Changing a minibinder against a STAS domain-containing protein

The target is a STAS domain-containing protein, or possibly one domain of it.

Target sequence: MSLIFKGNVAHLVDQVTVEDAETLLEWLTQQPVGKVNLKKLEHLHAANLQVLMATCPKVTAWPANPDTRAWLDAALQQS

Starting minibinder sequence: SERERLVRLFRKMFEKSIKEESSRDVNLDGREFRFEFIPDPDSPEMTLRISFKGKGPLELRGSKDRIEEDAENLADFLLALRQ

Folding the sequences together gives this model.
């Protein structure tokens, strides 16, 4: 399961694919203060990256890969 | 208009890269990014590797059968990094 919703936090786990993008967008737009946990994220499709940039959720945990973290941190600060 | 330029550029890169790996330097506001488009012969997917001076590569997934949408996604991503 690539998306796990716990309270107001969406956990993106392992491979988050193009099929997950609509679900993630709908969930985040329904949350007044939507949050994402990226700790276990390994692969992200460009469609899901766009969802994150459009919704600008707070990131509760970053991926372990420092390069992935730096790129995503830069892209998501544009809220 | 800058977004439209980037979308056209990325659409062409996706089209060229359906069959074989390609790469290109993309200049935005004096910063030069390197994009590598790496198709998977057995899948509608491809790997997008993005590099910038002083940063290690980011790998994303893209789709051969969603070229227009993914070109727009990459253009928006790159513009989010421009500051």
């Amino acid at each position: 399961m690539s998306l796990i919703f716990k309270g107001n936090v969406a956990h993106l786990v392992d491979q988050v694919t193009v099929e997950d993008a609509e679900t993630l967008l709908e969930w985040l737009t329904q949350q007044p203060v939507g949050k994402v946990n990226l700790k276990k994220l390994e692969h992200l499709h460009a469609a899901n990256l766009q969802v994150l940039m459009a919704t600008c959720p707070k990131v509760t945990a970053w991926p372990a890969n420092p390069d992935t973290r730096a790129w995503l941190d830069a892209a998501l600060q544009q809220s | 208009s800058e977004r439209e330029r980037l979308v056209r550029l990325f659409r062409k890169m996706f089209e060229k890269s359906i069959k074989e790996e390609s790469s290109r330097d993309v200049n935005l506001d004096g910063r030069e990014f390197r994009f590598e488009f790496i198709p998977d012969p057995d899948s509608p997917e491809m790997t997008l590797r993005i590099s910038f001076k002083g940063k290690g590569p980011l790998e994303l997934r893209g789709s051969k059968d969603r070229i227009e949408e993914d070109a727009e996604n990459l253009a928006d991503f790159l513009l989010a990094l421009r500051q």

Every structure and binding outcome described here comes from computational prediction, not from measurement.

The first mutant combines I50L and N73K, and predicted affinity falls sharply. In the starting binder, I50 sits on the third strand against target W71, while N73, on the second helix, rests on target A46 and Q50. The mutant has no reliable bound position. A long, charged lysine may fit poorly there, but the two changes cannot be separated, and the starting design remains the current lead.

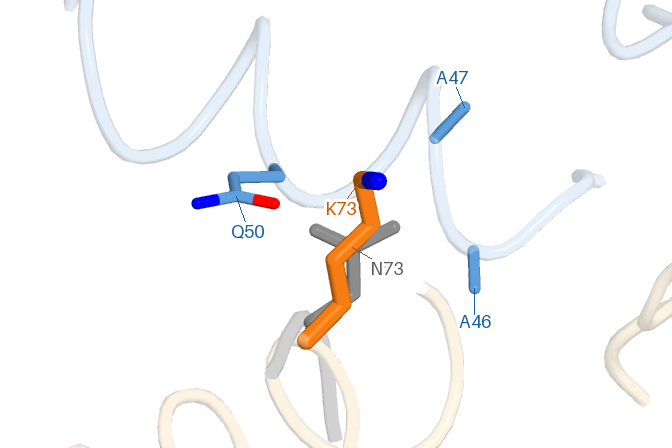
Binder N73K beside target A46, A47 and Q50, with the old side chain in gray, the new one in orange and target residues in blue. These views use one predicted model apiece and draw its polar contacts as dashes; the text goes by what most predictions agree on, which may be fewer bonds.

With L58Q and R61E, predicted affinity also falls steeply. Both positions lie on the binder's fourth strand. L58 packs against target T68 and W71, while R61 pairs its backbone with target L44 and A46 and leans on H45. No convincing complex forms. Putting a polar amide in a greasy contact could be costly, as could reversing the charge at 61.

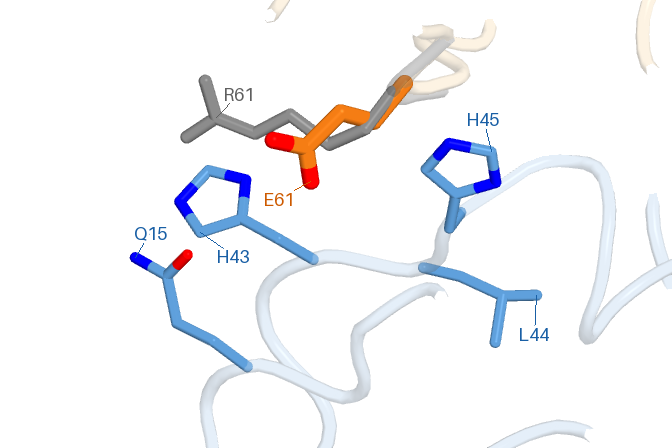
R61E, overlaid on the lead's pose, with target Q15, H43, L44 and H45.

Next comes I50L alone, and predicted affinity falls. Leucine still touches target W71, so the contacts do not explain the loss. Isoleucine branches closer to the backbone and generally suits strands better, which may matter here. The loss is smaller than in the first mutant, suggesting that N73K added harm there.

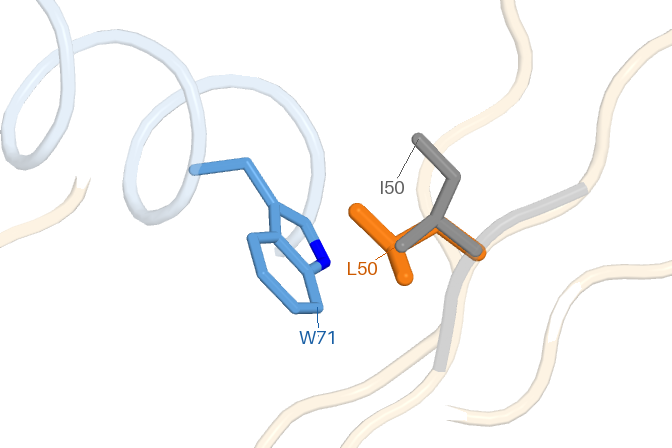
I50L next to target W71.

F33L brings a large fall in predicted affinity. Binder F33 reaches from the second strand to target W71, and with leucine there the binder's placement becomes uncertain. Both residues are hydrophobic, so the ring's size or flat shape probably matters, either for meeting the tryptophan or for supporting the binder's own core.

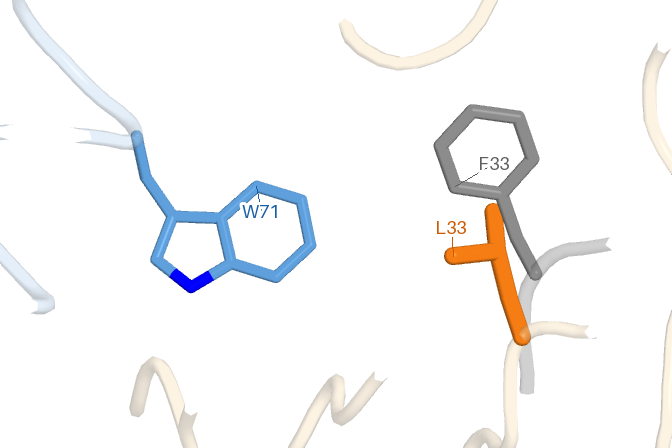
F33L next to target W71.

When the change is K55M, predicted affinity rises. In this binder loop, lysine packs against target W71; methionine keeps that contact and adds target A70. It offers similar length and flexibility without the charge, which plausibly suits this nonpolar stretch of helix. This mutant becomes the current lead, and K55M is carried forward.

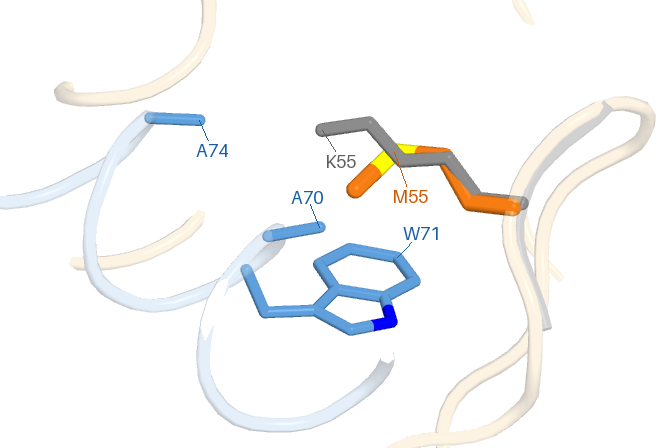
K55M with target A70, W71 and A74.

L58F is made on the new lead, and predicted affinity falls a long way. Leucine lay against target T68 and W71, whereas the phenylalanine mutant finds no dependable pose. One interpretation is that the larger ring lacks room among its present neighbours.

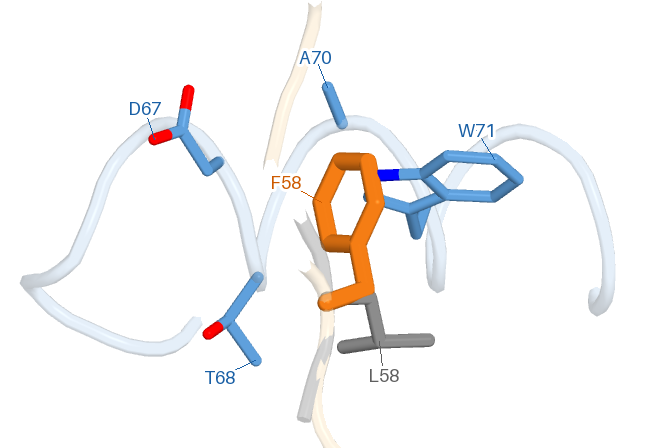
L58F, overlaid on the lead's pose, with target D67, T68, A70 and W71.

Pairing P57E with R61A makes predicted affinity fall heavily. Binder P57, in a loop, only grazes target D67 and W71, but glutamate there would remove proline's rigidity and bring a negative charge near D67. Alanine at 61 could still pair through its backbone, though it has little to lay against target H45. Either change might explain why the complex becomes uncertain.

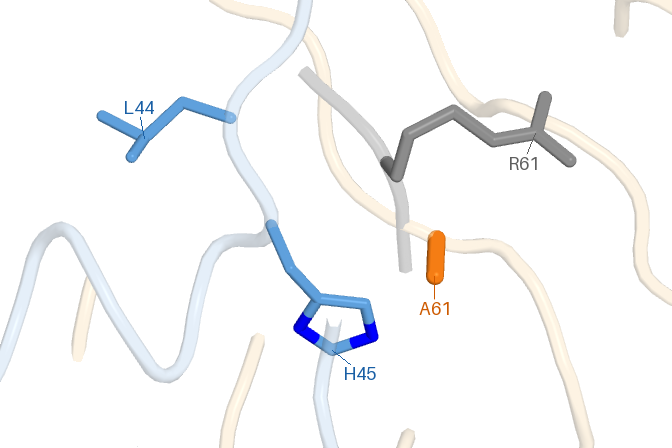
R61A, overlaid on the lead's pose, with target L44 and H45.

For E45A with P57I, predicted affinity again falls markedly. Binder E45, on the third strand, only brushes target H45, and P57 is similarly peripheral. Such light contacts do not explain the loss of a reliable pose. Both mutants lacking P57 fare badly, so it may shape its loop, but neither tests it alone.

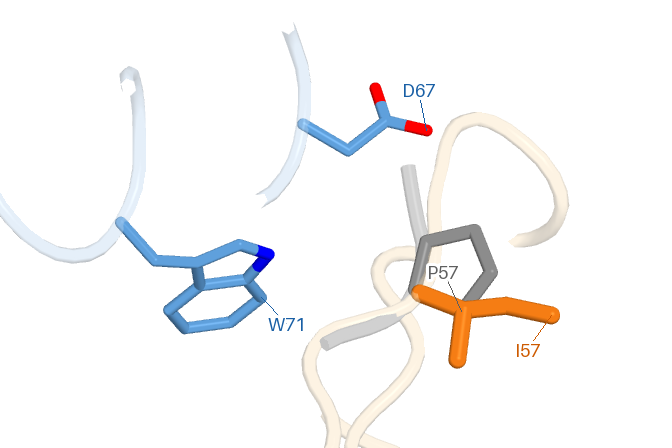
P57I, overlaid on the lead's pose, with target D67 and W71.

I50L returns alongside R66A, and the fall in predicted affinity is large. Binder L50 still meets target W71, but shortening the loop residue R66 removes its contact with target V18. Binder S63 gains a backbone hydrogen bond to target H45, while binder E45 comes close to target E19, where like charges may repel. I50L was already unfavorable on the starting design, so R66A cannot take all the blame.

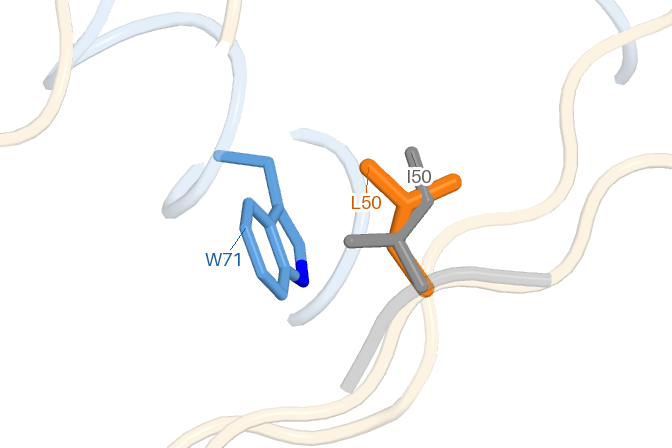
I50L beside target W71, in the mutant that also carries R66A.

On its own, R66E makes predicted affinity fall sharply. Arginine packed against target V18; with glutamate, no trustworthy complex emerges. The shorter side chain may miss V18, and its negative charge may be unwelcome with target E19 nearby.

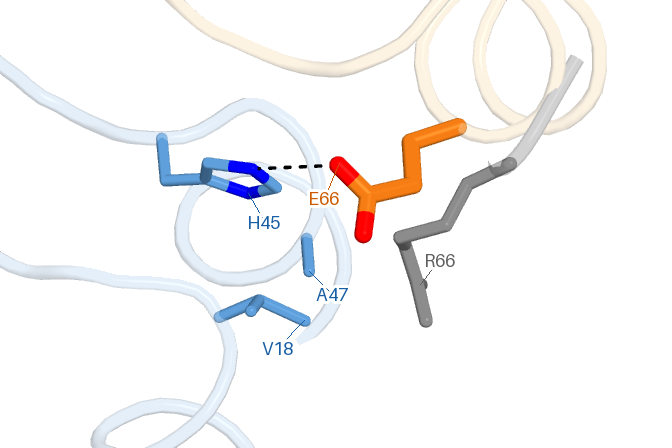
R66E with target V18, H45 and A47.

The mutant carrying L60W and D70L shows a steep fall in predicted affinity. Binder L60, on the fourth strand, nestles against target L44 and L49, while binder D70, on the second helix, skims target H45, A46 and A47. The mutant cannot be placed with confidence. Tryptophan may overfill the space between the leucines, although losing the aspartate could also contribute.

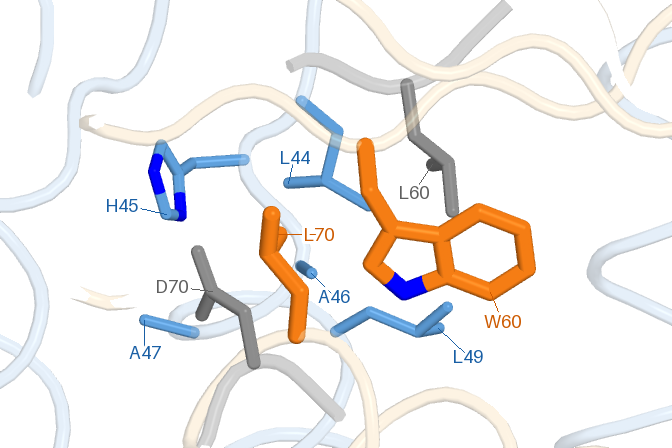
L60W and D70L, overlaid on the lead's pose, with target L44, H45, A46, A47 and L49.

E45N and R66Q come together, and predicted affinity falls far below the current lead's. The binder previously touched target H45 lightly through E45 and target V18 through R66; now its pose is unresolved. Glutamine lacks arginine's reach and charge, which fits the earlier results at 66, though E45N may share responsibility.

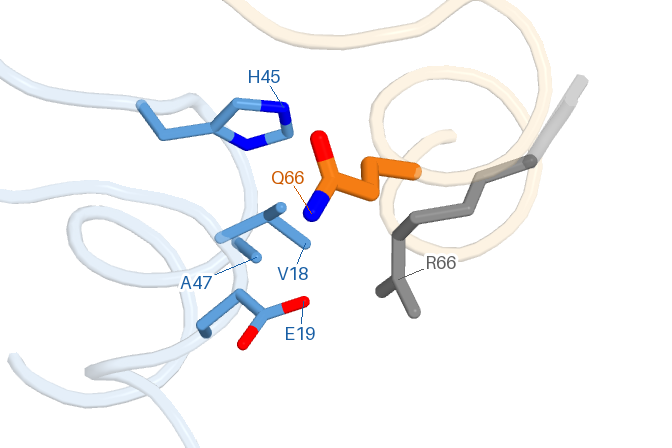
R66Q, overlaid on the lead's pose, with target V18, E19, H45 and A47.

With L60F and N73K, predicted affinity falls substantially. The original residues met target L44 and L49, and target A46 and Q50, respectively, and the mutant has no credible bound arrangement. A ring may crowd position 60, but N73K is already under suspicion, so that reading stays tentative.

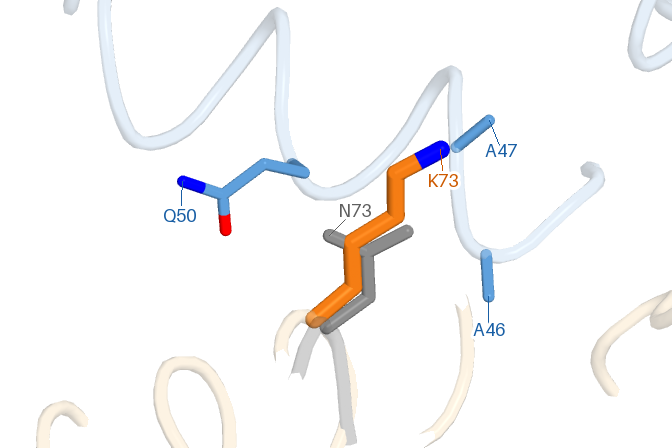
N73K, overlaid on the lead's pose, with target A46, A47 and Q50.

R66V is tried alone, and predicted affinity falls steeply. Valine might seem a natural partner for target V18, yet the binder no longer settles reliably on the target. Alanine, glutamate, glutamine and valine have all accompanied large losses here, suggesting that this position needs arginine's length, its positive charge, or both.

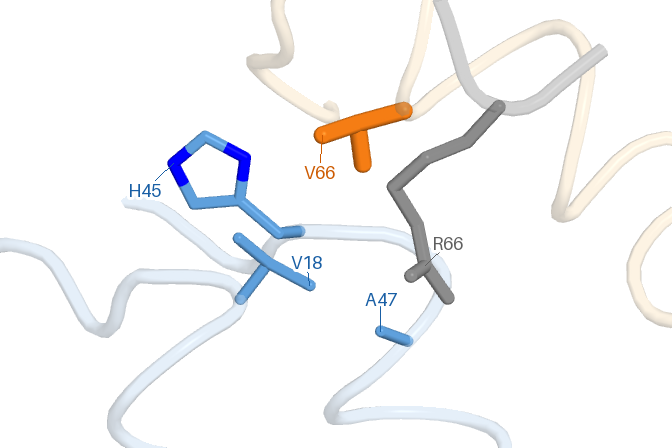
R66V with target V18, H45 and A47.

D70E produces a large fall in predicted affinity. Glutamate keeps the light contacts with target H45, A46 and A47 and also grazes V18. Meanwhile, binder S63 loses its hydrogen bond to target H45, and binder R61 gains one to H45 through the backbone. The charge is unchanged, so the extra carbon probably disturbs the arrangement around this histidine.

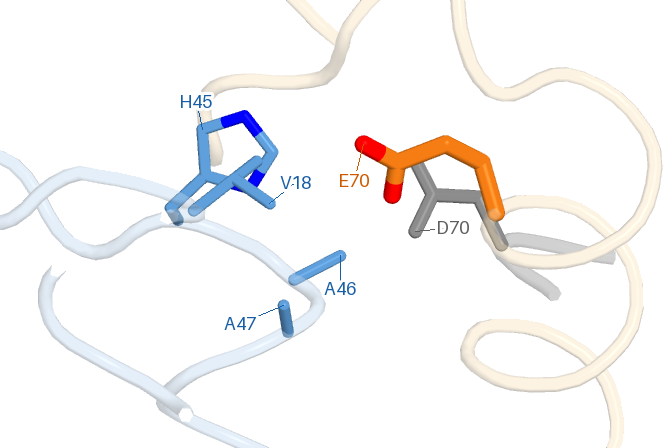
D70E with target V18, H45, A46 and A47.

When D76N is combined with F77L, predicted affinity falls sharply. Both sit on the binder's second helix, where D76 makes only glancing contact with target Q50 and M53, but F77 spans target L49, M53, W71 and A75. The mutant gives no clear pose. A leucine too small for that broad hydrophobic patch is the likelier cause, though it is not tested separately.

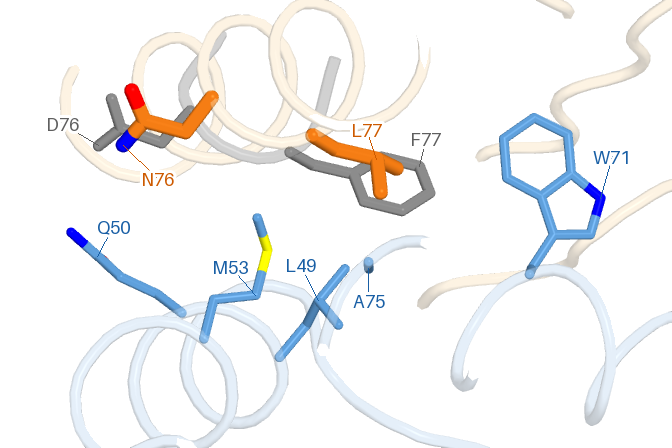
F77L and D76N with target L49, Q50, M53, W71 and A75.

S51R with L58P leads to a heavy fall in predicted affinity. Binder S51, on the third strand, scarcely reaches target W71, while L58 lies against both T68 and W71. The mutant's position on the target is uncertain. Proline lacks a backbone hydrogen bond donor and often distorts strands, but the bulky new arginine could also interfere.

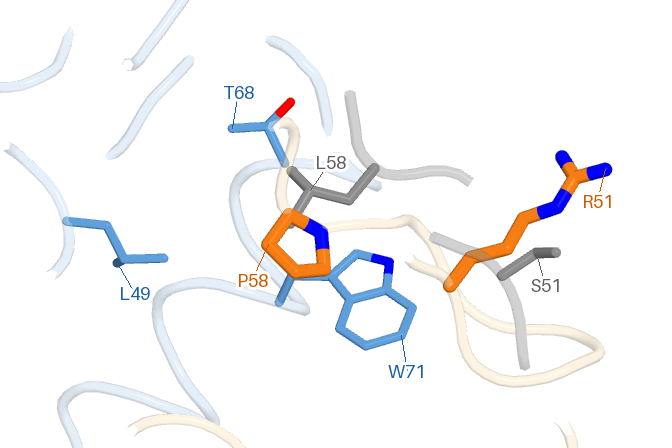
L58P and S51R, overlaid on the lead's pose, with target L49, T68 and W71.

F52R is paired with L58F, and predicted affinity rises. On the binder's third strand, R52 packs against target W71 as phenylalanine did. F58 keeps leucine's contacts with target T68 and W71 and adds L72, while binder R61 gains packing against target L44. Since L58F alone was strongly unfavorable on the same lead, its effect depends on position 52. Perhaps flexible arginine leaves room for the new ring, and its positive charge may suit the tryptophan's aromatic face. F52R is never tested alone. Both changes are carried forward with K55M as the current lead.

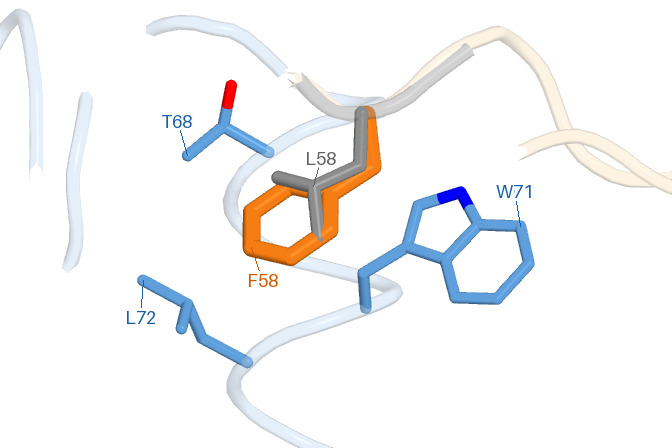
L58F with target T68, W71 and L72.

With G62L and N73V, predicted affinity stays about the same. On the binder's fourth strand, L62 brushes target A46 as well as the H45 that glycine grazed. V73 keeps target A46 and Q50 and adds L49. Binder D70 now packs on target A46 and S63 gains a backbone hydrogen bond to H45, but R61 loses its packing against L44. The added contacts bring no net benefit, and the current lead is retained.

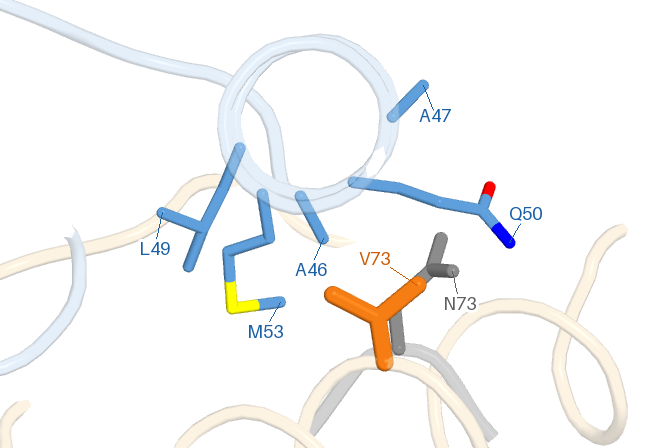
N73V with target A46, A47, L49, Q50 and M53.

The best design overall carries F52R, K55M and L58F. Its predicted affinity is far above that of the starting design, and its interface is modelled with confidence.

Final sequence: SERERLVRLFRKMFEKSIKEESSRDVNLDGREFRFEFIPDPDSPEMTLRISRKGMGPFELRGSKDRIEEDAENLADFLLALRQ

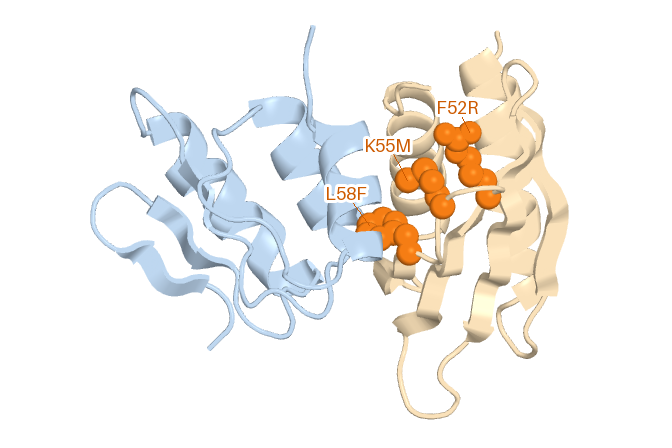
The whole final complex, with the target in pale blue, the binder in pale orange and the side chains that differ from the start as orange spheres.

The predictions favor a binder that closely surrounds target W71. That means a ring at binder position 33, isoleucine over leucine at 50, methionine over lysine at 55, and phenylalanine at 58 when arginine occupies 52. Binder G56 adds a backbone hydrogen bond to W71, while F77 and L81 cover the adjoining hydrophobic surface through to target A75.

Around target L44 to A46, the predictions favor keeping the backbone pairing of binder R61, the hydrogen bond from S63 to H45, and aspartate over glutamate at 70. Long, positive R66 is preferred beside target V18. Evidence from paired changes, which is weaker, supports keeping P57, L60 and F77, and a compact, uncharged residue at 73.

The predictions argue against shrinking the rings at 33 and 77, replacing R66, putting glutamine or proline at 58, placing lysine at 73, and adding bulk at 58 or 60 without making room for it.